Designing an antibody against the Aspergillus Ecp2 effector domain-containing protein

This site on an Aspergillus Ecp2 effector domain-containing protein poses a mixed chemical problem. Its strands and loops place aromatic and aliphatic side chains among acidic, basic and neutral polar ones, so a binder has to cover greasy surface without leaving buried polar groups unpaired.

The target sequence is: MRVNTVISSIAMLTTAVSGHSVNCWGKALHPDFHTLRQALGAVENGPDSAKADANSCTKVFCGRDMSIRYCNEGDKTRTMPMQNIMDSVKVIAHDCKTEYDGETVAGGVVDHPDHWSVVVQTEDDDCGYYGWDEYPLADL

The starting antibody Fv is: VH: QVQLVQSGAEVKKPGASVKVSCKASGYISWRYAIHWVRQAPGQGLEWMGYINPGTDTKKYNEKFRGKATMTSDTSASTAYMELSSLRSDDTAVYYCARSEMSNLAMDYWGQGTTVTVSS VL: DIVMTQSPSTLSASVGDRVTITCKASQDISNDLAWYQQKPGKAPKLLISDATSLESGVPSRFSGSGSGTEFTLTISSLQPDDFATYFCQQNYYSPFTFGQGTKLEIK

Folding the sequences together gives this model.
């Protein structure tokens, strides 16, 4: 079923924005839920913020099977507190959790009204460009 | 309305390479996947892979890994597919097609690019 | 790879007939199946996504059903414009394979 509940930003986001929207990716693009939880742990222990230029994304985590990206959809470079990014990942983990091939998975995007987004999705072997070399998953 | 316009037909000799372009009439971003699909003469459809422009995320059908290279240029709203070391059995029509990342069914298709490989 | 098997390979029918095309997956693909129509010399056109969801602008005489491993495309009252080849495709597990196609010939 492709019905995605938009959760009004009643109290789920602590970052002074009211209203976000969630869009879950196709199931084949959802990372494994256990790996997603490990990625959150790694991000929590990493840098306090992420920077993205106007109309661009930056990887805040890239493990072998998955990535987390902060996307700036505004017209100026913007630094985002990592806690805001983590809170968005938690929304995806909650709202997009589903069964796929006998595994629990979650993936998708959270869009924020002030023009930024967080993307959680599977990655192929191209994670060698970012994150994996700097934030080894095995140290969780 | 979204429209995908592909580059023109190509005739190549074995061993050459070809780069097919796919330009969108609207914005191409990380919210969409651009898929590549092959159709050999008189044959069915064969999925080759997709690229997510903007995040540069790619997934190849393993059959075409090493043969096909997908890239994109979001500033030009254009996706590319390069085929290397062409052989006569690479003769086909190559389509690009768009899907949302949330629904991987391909809702808009390019007109196709005929690639003919002959001695 | 998930093998998608369509039946029949060729189907002849008259205008006004009810037509059913079947697509079988070699494993459970949930509802992650699309149907396409292709006319000679043209790109495919998406008819149905998620097994049952009719795409905007597609006539209501088209419908899809099924889940798991068996899916059907139905045209409730065949029109001359429906003469084409029809393909199913799964998008559950990469590579996102197509069925071999069903050629619908109008008698």
């Amino acid at each position: 079923m492709r019905v995605n509940t938009v959760i009004s930003s009643i109290a789920m986001l602590t970052t002074a924005v009211s209203g976000h929207s969630v869009n879950c990716w196709g199931k084949a693009l959802h990372p494994d839920f256990h790996t997603l939880r490990q990625a959150l742990g790694a991000v929590e222990n990493g840098p306090d913020s992420a920077k993205a230029d106007a109309n661009s994304c930056t990887k805040v985590f890239c493990g072998r099977d998955m990535s987390i990206r902060y996307c700036n959809e505004g017209d100026k470079t913007r630094t985002m507190p990592m806690q805001n990014i983590m809170d968005s990942v938690k929304v995806i983990a909650h709202d997009c959790k589903t069964e796929y091939d006998g595994e629990t998975v979650a993936g998708g995007v959270v869009d924020h009204p002030d023009h930024w987004s967080v993307v959680v999705q599977t990655e192929d072997d191209d994670c060698g460009y970012y994150g994996w070399d700097e934030y080894p998953l095995a140290d969780l | 309305q979204v429209q995908l316009v592909q580059s023109g037909a190509e005739v190549k000799k074995p061993g050459a390479s070809v780069k097919v372009s796919c330009k969108a009439s609207g914005y191409i971003s990380w919210r969409y996947a651009i898929h590549w699909v092959r159709q050999a003469p008189g044959q069915g459809l064969e999925w080759m892979g997709y690229i997510n422009p903007g995040t540069d995320t790619k997934k190849y059908n393993e059959k075409f890994r090493g043969k096909a290279t997908m890239t994109s240029d979001t500033s030009a709203s254009t996706a590319y597919m390069e085929l290397s070391s062409l052989r006569s059995d690479d003769t086909a029509v190559y389509y690009c097609a768009r899907s949302e990342m949330s629904n991987l069914a391909m809702d808009y298709w390019g007109q196709g690019t005929t690639v003919t490989v002959s001695s | 790879d998930i093998v998608m098997t369509q039946s029949p390979s060729t189907l002849s029918a008259s205008v006004g007939d009810r037509v059913t095309i079947t697509c079988k997956a070699s494993q459970d693909i949930s509802n992650d199946l699309a149907w396409y129509q292709q006319k000679p010399g043209k790109a495919p056109k998406l008819l149905i996504s998620d097994a049952t969801s009719l795409e905007s602008g597609v006539p209501s005489r088209f419908s899809g059903s099924g889940s798991g491993t068996e899916f059907t495309l139905t045209i409730s009252s065949l029109q001359p414009d429906d003469f084409a080849t029809y393909f199913c495709q799964q998008n559950y597990y990469s590579p996102f394979t197509f069925g071999q196609g069903t050629k619908l010939e109008i008698k």

Heavy and light chain residues carry the prefixes H: and L:, and target residues carry none. Numbering is sequential along each chain. Nothing here is measured: all structures and binding effects are computed predictions. Each candidate is built on and compared with the template, the best design so far.

H:R31 forms salt bridges with E73 and D111, H:Y50 rests on L29, and H:E100 has no lasting target contact. What is H:R31H + H:Y50M + H:E100D likely to do to binding?

Result: Likely enhance it, and this becomes the template. H:H31 hydrogen-bonds to D111, and H:M50 still covers L29. H:W30 gains a hydrogen bond to S117, while H:K59 reaches L29 and pairs with D124. Smaller side chains may let the loops settle better, though no single mutation can be credited.

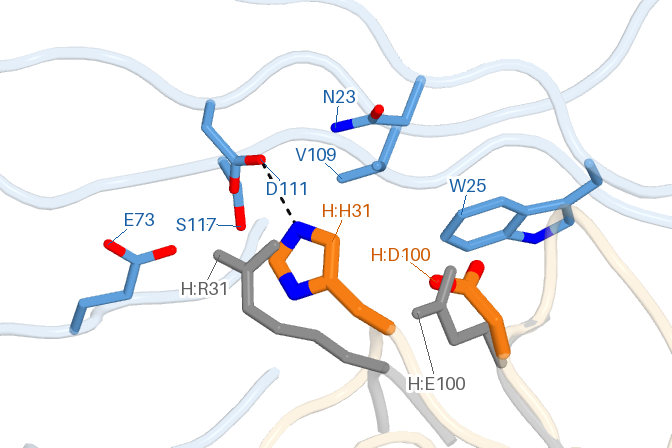
H:R31H and H:E100D are shown near N23, E73 and D111, with old side chains gray, new ones orange and target residues blue. Dashes in these pictures mark polar contacts in a single prediction; the description keeps to bonds found in a majority of the models.

H:S102 grazes C24, W25 and G26, and L:N91 grazes A28. L:Y93 lies against Y100 and D101, and L:F96 against A28. Is predicted binding preserved, improved or reduced following H:S102N + L:N91D + L:Y93F + L:F96Y?

Result: Greatly reduced, so the template stays. No reliable pose emerges, leaving no contacts to explain the loss.

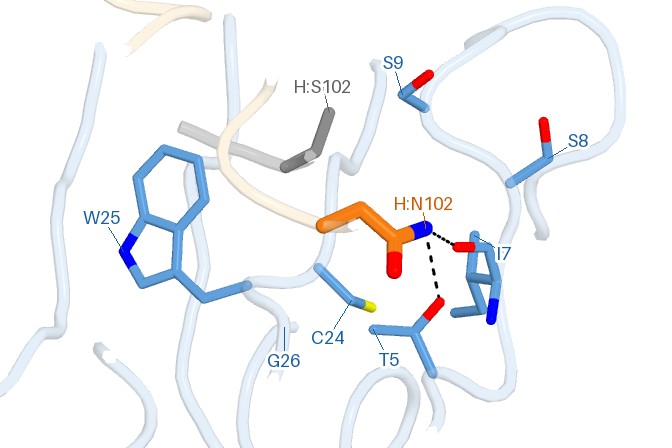
H:S102N is shown with C24, W25 and G26.

H:N52 only brushes Q121. Can the H:N52L candidate be expected to out-bind the template?

Result: No, it falls short. Leucine meets W25, but H:M50 leaves L29, and the hydrogen bonds from H:W30 to S117 and H:T57 to R69 disappear. With these neighbours, fitting the leucine seems to disturb other contacts.

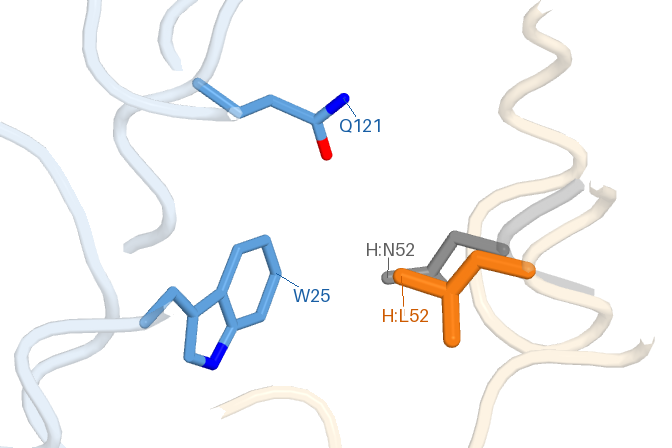
H:N52L is shown with W25 and Q121.

L:F96 sits against A28. Does L:F96V favour predicted binding or disfavour it?

Result: Disfavours it. Valine makes no lasting contact, probably because it is too short to reach A28. H:W30 also loses its bond to S117, and a new salt bridge from H:K58 to D125 does not compensate.

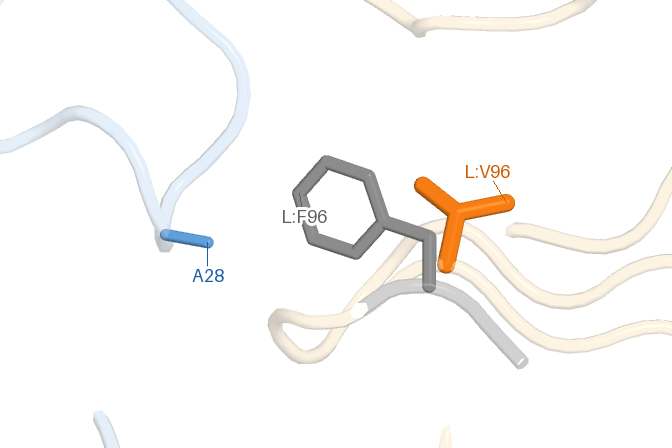
L:F96V is shown with A28.

H:H31 hydrogen-bonds to D111, while H:T57 bonds to R69 and touches Q121. L:Y92 holds Y100 through packing and a backbone hydrogen bond. What is H:H31T + H:T57K + L:Y92H likely to do to binding?

Result: Likely diminish it sharply. The complex cannot be modelled with confidence. Lysine near R69 might be repelled, but the mutations cannot be separated.

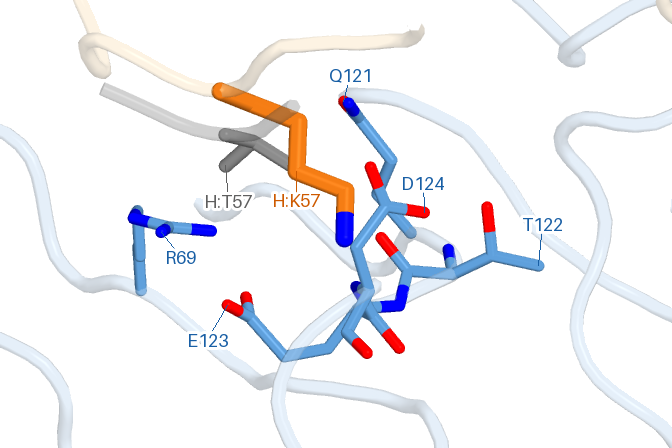
H:T57K is shown with R69, Q121 and E123.

H:W30 lies against C57, C71 and E73 and hydrogen-bonds to S117. Is predicted binding preserved, improved or reduced following H:W30F?

Result: Improved, and the mutation is carried forward. Phenylalanine contacts C71, E73, V109, S117 and V119. The smaller ring probably fits this partly hydrophobic strand surface better. The gain comes despite losing the indole's hydrogen bond, along with those from H:T57 to R69 and between H:Y60 and D124.

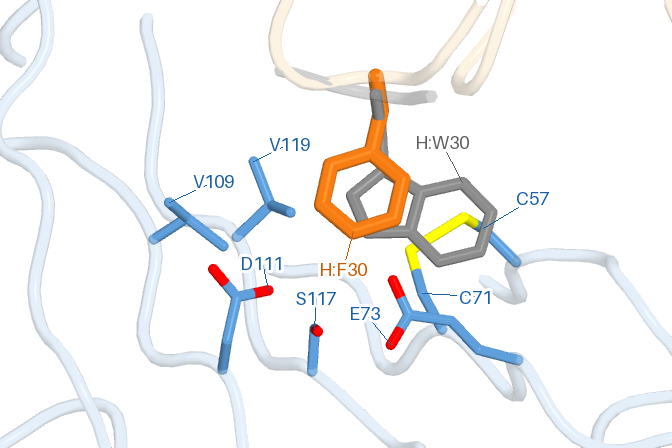
H:W30F is shown with C71, E73, V109, S117 and V119.

H:Y27 and H:I28 have no stable target contacts. L:Y92 leans on K27 and Y100, with backbone-mediated hydrogen bonds to Y100 and D101. Can H:Y27N + H:I28M + L:Y92R be expected to out-bind the template?

Result: Yes, it can, and it becomes the template. L:R92 keeps only the backbone bond to Y100. The antibody shifts, bringing H:T55 onto Q121 and H:T57 onto L29, while H:F30 leaves E73 and H:K59 releases L29 and D124. The benefit may lie in this repositioning, since the mutated residues gain no contacts.

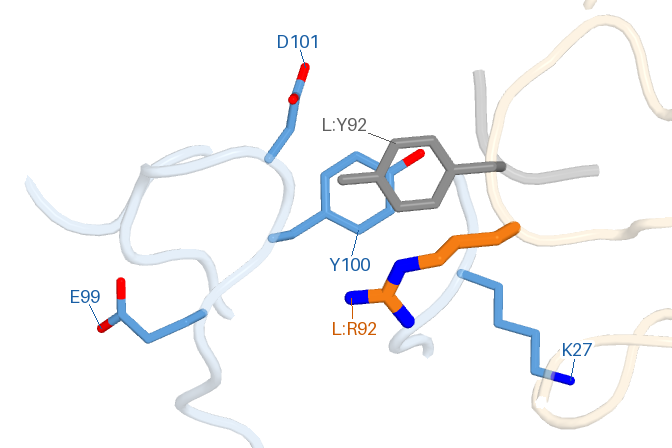
L:Y92R is shown with K27, Y100 and D101.

H:D56 has no steady partner, H:T57 touches L29 and hydrogen-bonds to Q121, and H:L104 rests on K27. Does H:D56L + H:T57P + H:L104V favour predicted binding or disfavour it?

Result: Strongly disfavours it, and no dependable pose is found. Proline removes a hydrogen-bonding hydroxyl and constrains the backbone, which could distort the loop, although the other mutations may contribute.

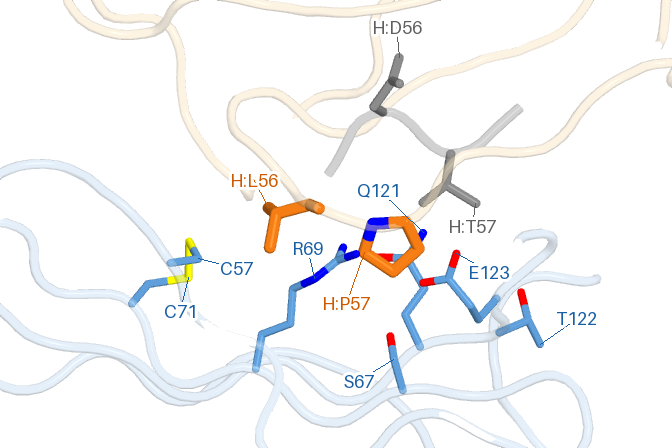
H:T57P and H:D56L are shown with R69, Q121 and E123.

H:T55 packs and hydrogen-bonds with both R69 and Q121. H:D56 lacks a steady contact, and H:S102 skims C24, W25 and K27. What is H:T55I + H:D56L + H:S102T likely to do to binding?

Result: Likely diminish it greatly. In a shifted pose, H:I55 meets C57 and R69 without hydrogen bonds, and H:T102 meets N23, C24 and W25. H:T57 leaves L29, and H:L104 and L:D32 stop packing against K27. The new contacts apparently cannot repay these losses.

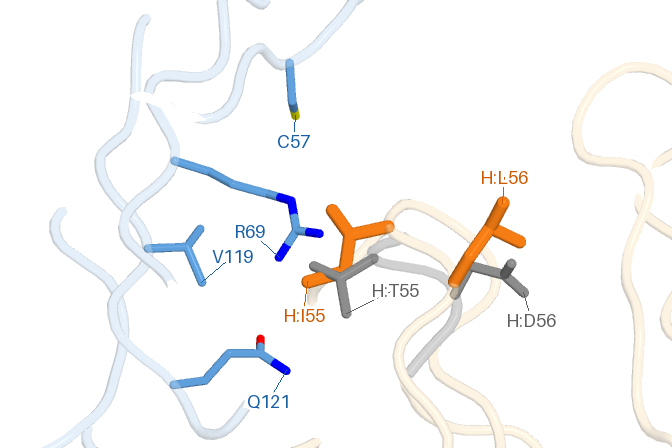
H:T55I and H:D56L are shown with C57, R69 and Q121.

H:F30 covers C57, C71, V109, S117 and V119, and H:T57 engages L29 and Q121. H:L104 rests on K27, while L:F96 only brushes K27 and A28. Is predicted binding preserved, improved or reduced following H:F30L + H:T57H + H:L104Y + L:F96I?

Result: Much reduced, with no trustworthy model of the complex. Losing the flat ring of H:F30 is one plausible cause among several.

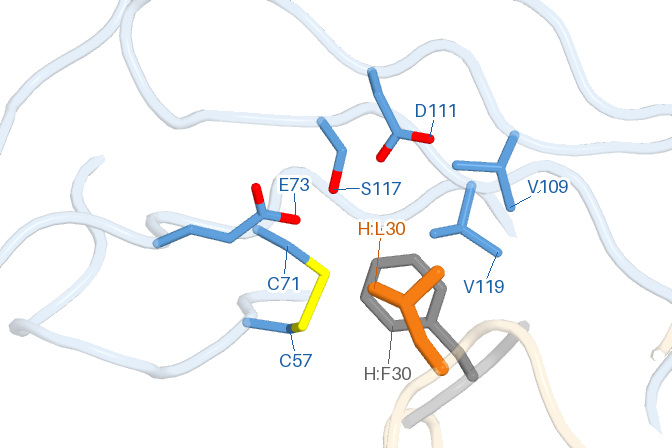
H:F30L is shown with C57, C71, V109 and V119.

H:N52 lightly touches W25 and L29, L:D32 forms a salt bridge with K27, and L:Y93 lies against Y100 and D101. Can H:N52L + L:D32R + L:Y93L be expected to out-bind the template?

Result: No, it falls far short, and its placement is uncertain. Arginine would put a positive charge beside K27, so repulsion is a reasonable suspect, though it is not tested alone.

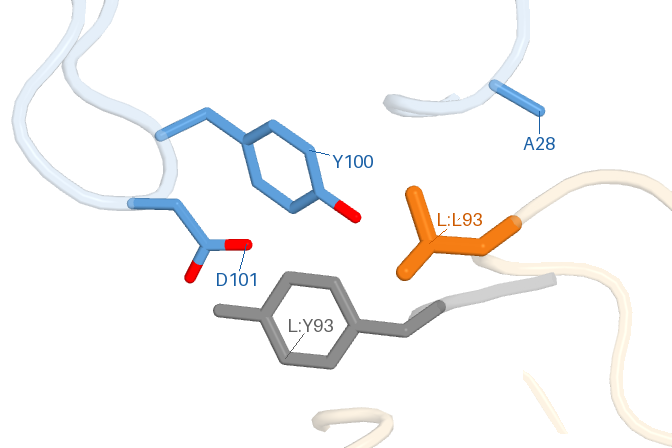
L:Y93L is shown with A28, Y100 and D101.

H:K58 has a backbone hydrogen bond to D124, H:M101 nestles against W25 and L29, and H:L104 touches K27. Does H:K58Y + H:M101Y + H:L104N favour predicted binding or disfavour it?

Result: Heavily disfavours it. Without a reliable pose the cause is conjecture, but a rigid tyrosine may not fit where flexible methionine does.

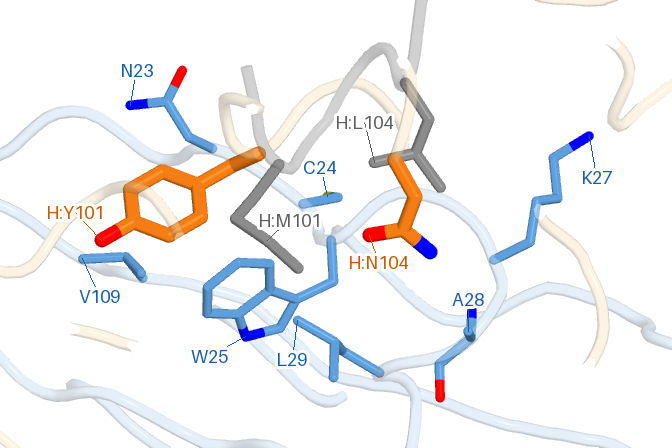
H:M101Y and H:L104N are shown with W25, K27 and L29.

H:M50 rests on L29, H:S102 skims C24, W25 and K27, and H:N103 grazes K27. What is H:M50L + H:S102R + H:N103F likely to do to binding?

Result: Likely diminish it. H:R102 bonds to N23 and lies against W25, but H:L50 scarcely reaches L29 and H:F103 finds no partner. The pose moves, costing packing at Q121, L29 and K27, which probably outweighs the gains.

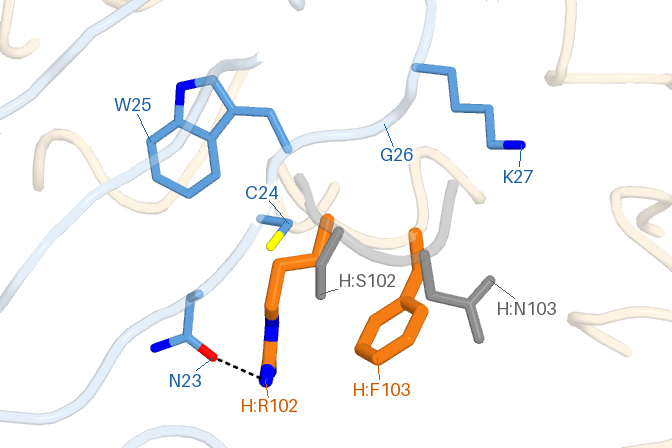
H:S102R and H:N103F are shown with N23, W25 and K27.

H:D56 makes no lasting contact, H:T57 touches L29 and bonds to Q121, and L:Y93 lies against Y100 and D101. Is predicted binding preserved, improved or reduced following H:D56E + H:T57V + L:Y93H?

Result: Reduced. H:E56 remains unengaged, and L:H93 keeps Y100 while bonding to D101. H:V57 contacts L29, Q121 and E123 but loses the hydrogen bond. Valine resembles threonine in shape, so the missing hydroxyl may contribute.

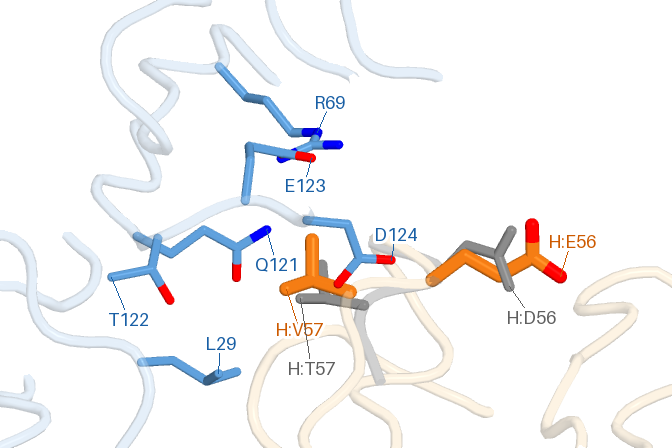
H:T57V and H:D56E are shown with L29, Q121 and E123.

H:M50 rests on L29, and H:N52 grazes W25 and L29. Neither H:P53 nor L:S94 has a steady contact. Can H:M50Y + H:N52L + H:P53L + L:S94E be expected to out-bind the template?

Result: Yes, it can, and the mutations are kept. H:L52 settles against W25, H:Y50 only brushes L29, and H:L53 and L:E94 stay unengaged. The pose shifts: H:F30 moves from C71, V109 and S117 to N55 and E73, and H:H31 takes over at C71. Since H:N52L alone lowers predicted binding in an earlier template, its effect probably depends on its surroundings, perhaps including removal of the adjacent proline.

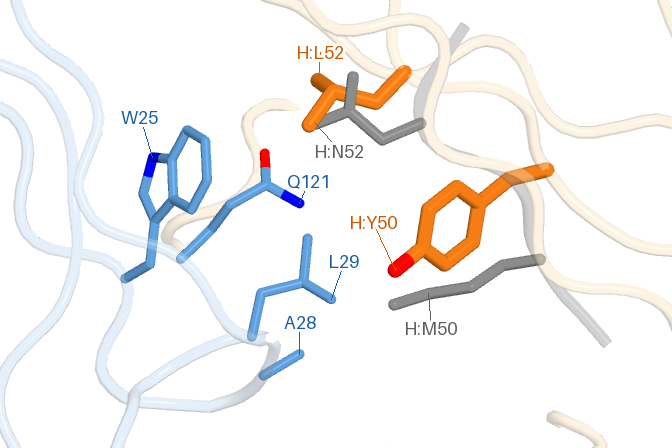
H:N52L and H:M50Y are shown with W25, L29 and Q121.

This candidate is the overall best, with a confidently modelled interface and far better predicted binding than the start. It carries H:Y27N + H:I28M + H:W30F + H:R31H + H:N52L + H:P53L + H:E100D + L:Y92R + L:S94E, with H:Y50 restored.

Its sequence is: VH: QVQLVQSGAEVKKPGASVKVSCKASGNMSFHYAIHWVRQAPGQGLEWMGYILLGTDTKKYNEKFRGKATMTSDTSASTAYMELSSLRSDDTAVYYCARSDMSNLAMDYWGQGTTVTVSS VL: DIVMTQSPSTLSASVGDRVTITCKASQDISNDLAWYQQKPGKAPKLLISDATSLESGVPSRFSGSGSGTEFTLTISSLQPDDFATYFCQQNRYEPFTFGQGTKLEIK

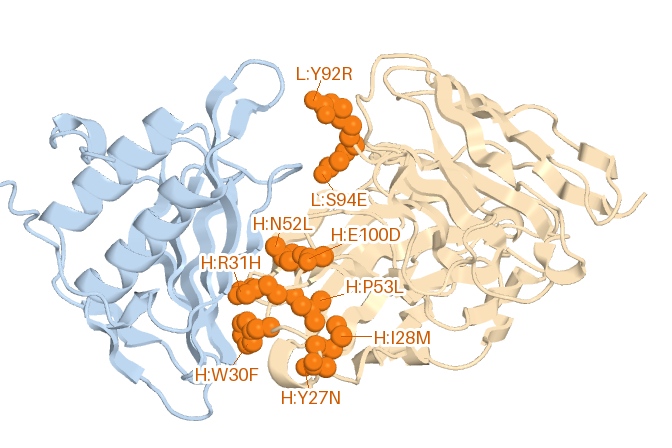
The final complex is shown with the target pale blue, the binder pale orange and side chains that differ from the start as orange spheres.

Against this target, the predictions favour compact rings at H:F30 and H:H31, the first against N55 and E73, the second covering C71, V109 and V119 and bonding to S117. They favour nonaromatic hydrophobic side chains around W25, supplied by H:L52 and by H:M101, which also covers L29. Small hydroxyl-bearing residues, H:T55 and H:T57, suit Q121, and H:D100 bonds to N23. Complementary charges complete the modelled interface: L:D32 and L:D50 pair with K27, H:K59 with D124, and L:R92 with D101, which L:Y93 also engages.

The predictions disfavour shrinking L:F96 to valine. Less certainly, because the evidence comes from combined mutations, they argue against removing the hydroxyls near Q121, placing positive charge beside K27, making H:F30 aliphatic or making H:M101 aromatic. They favour added hydrophobic contact only where the surrounding loops can accommodate it.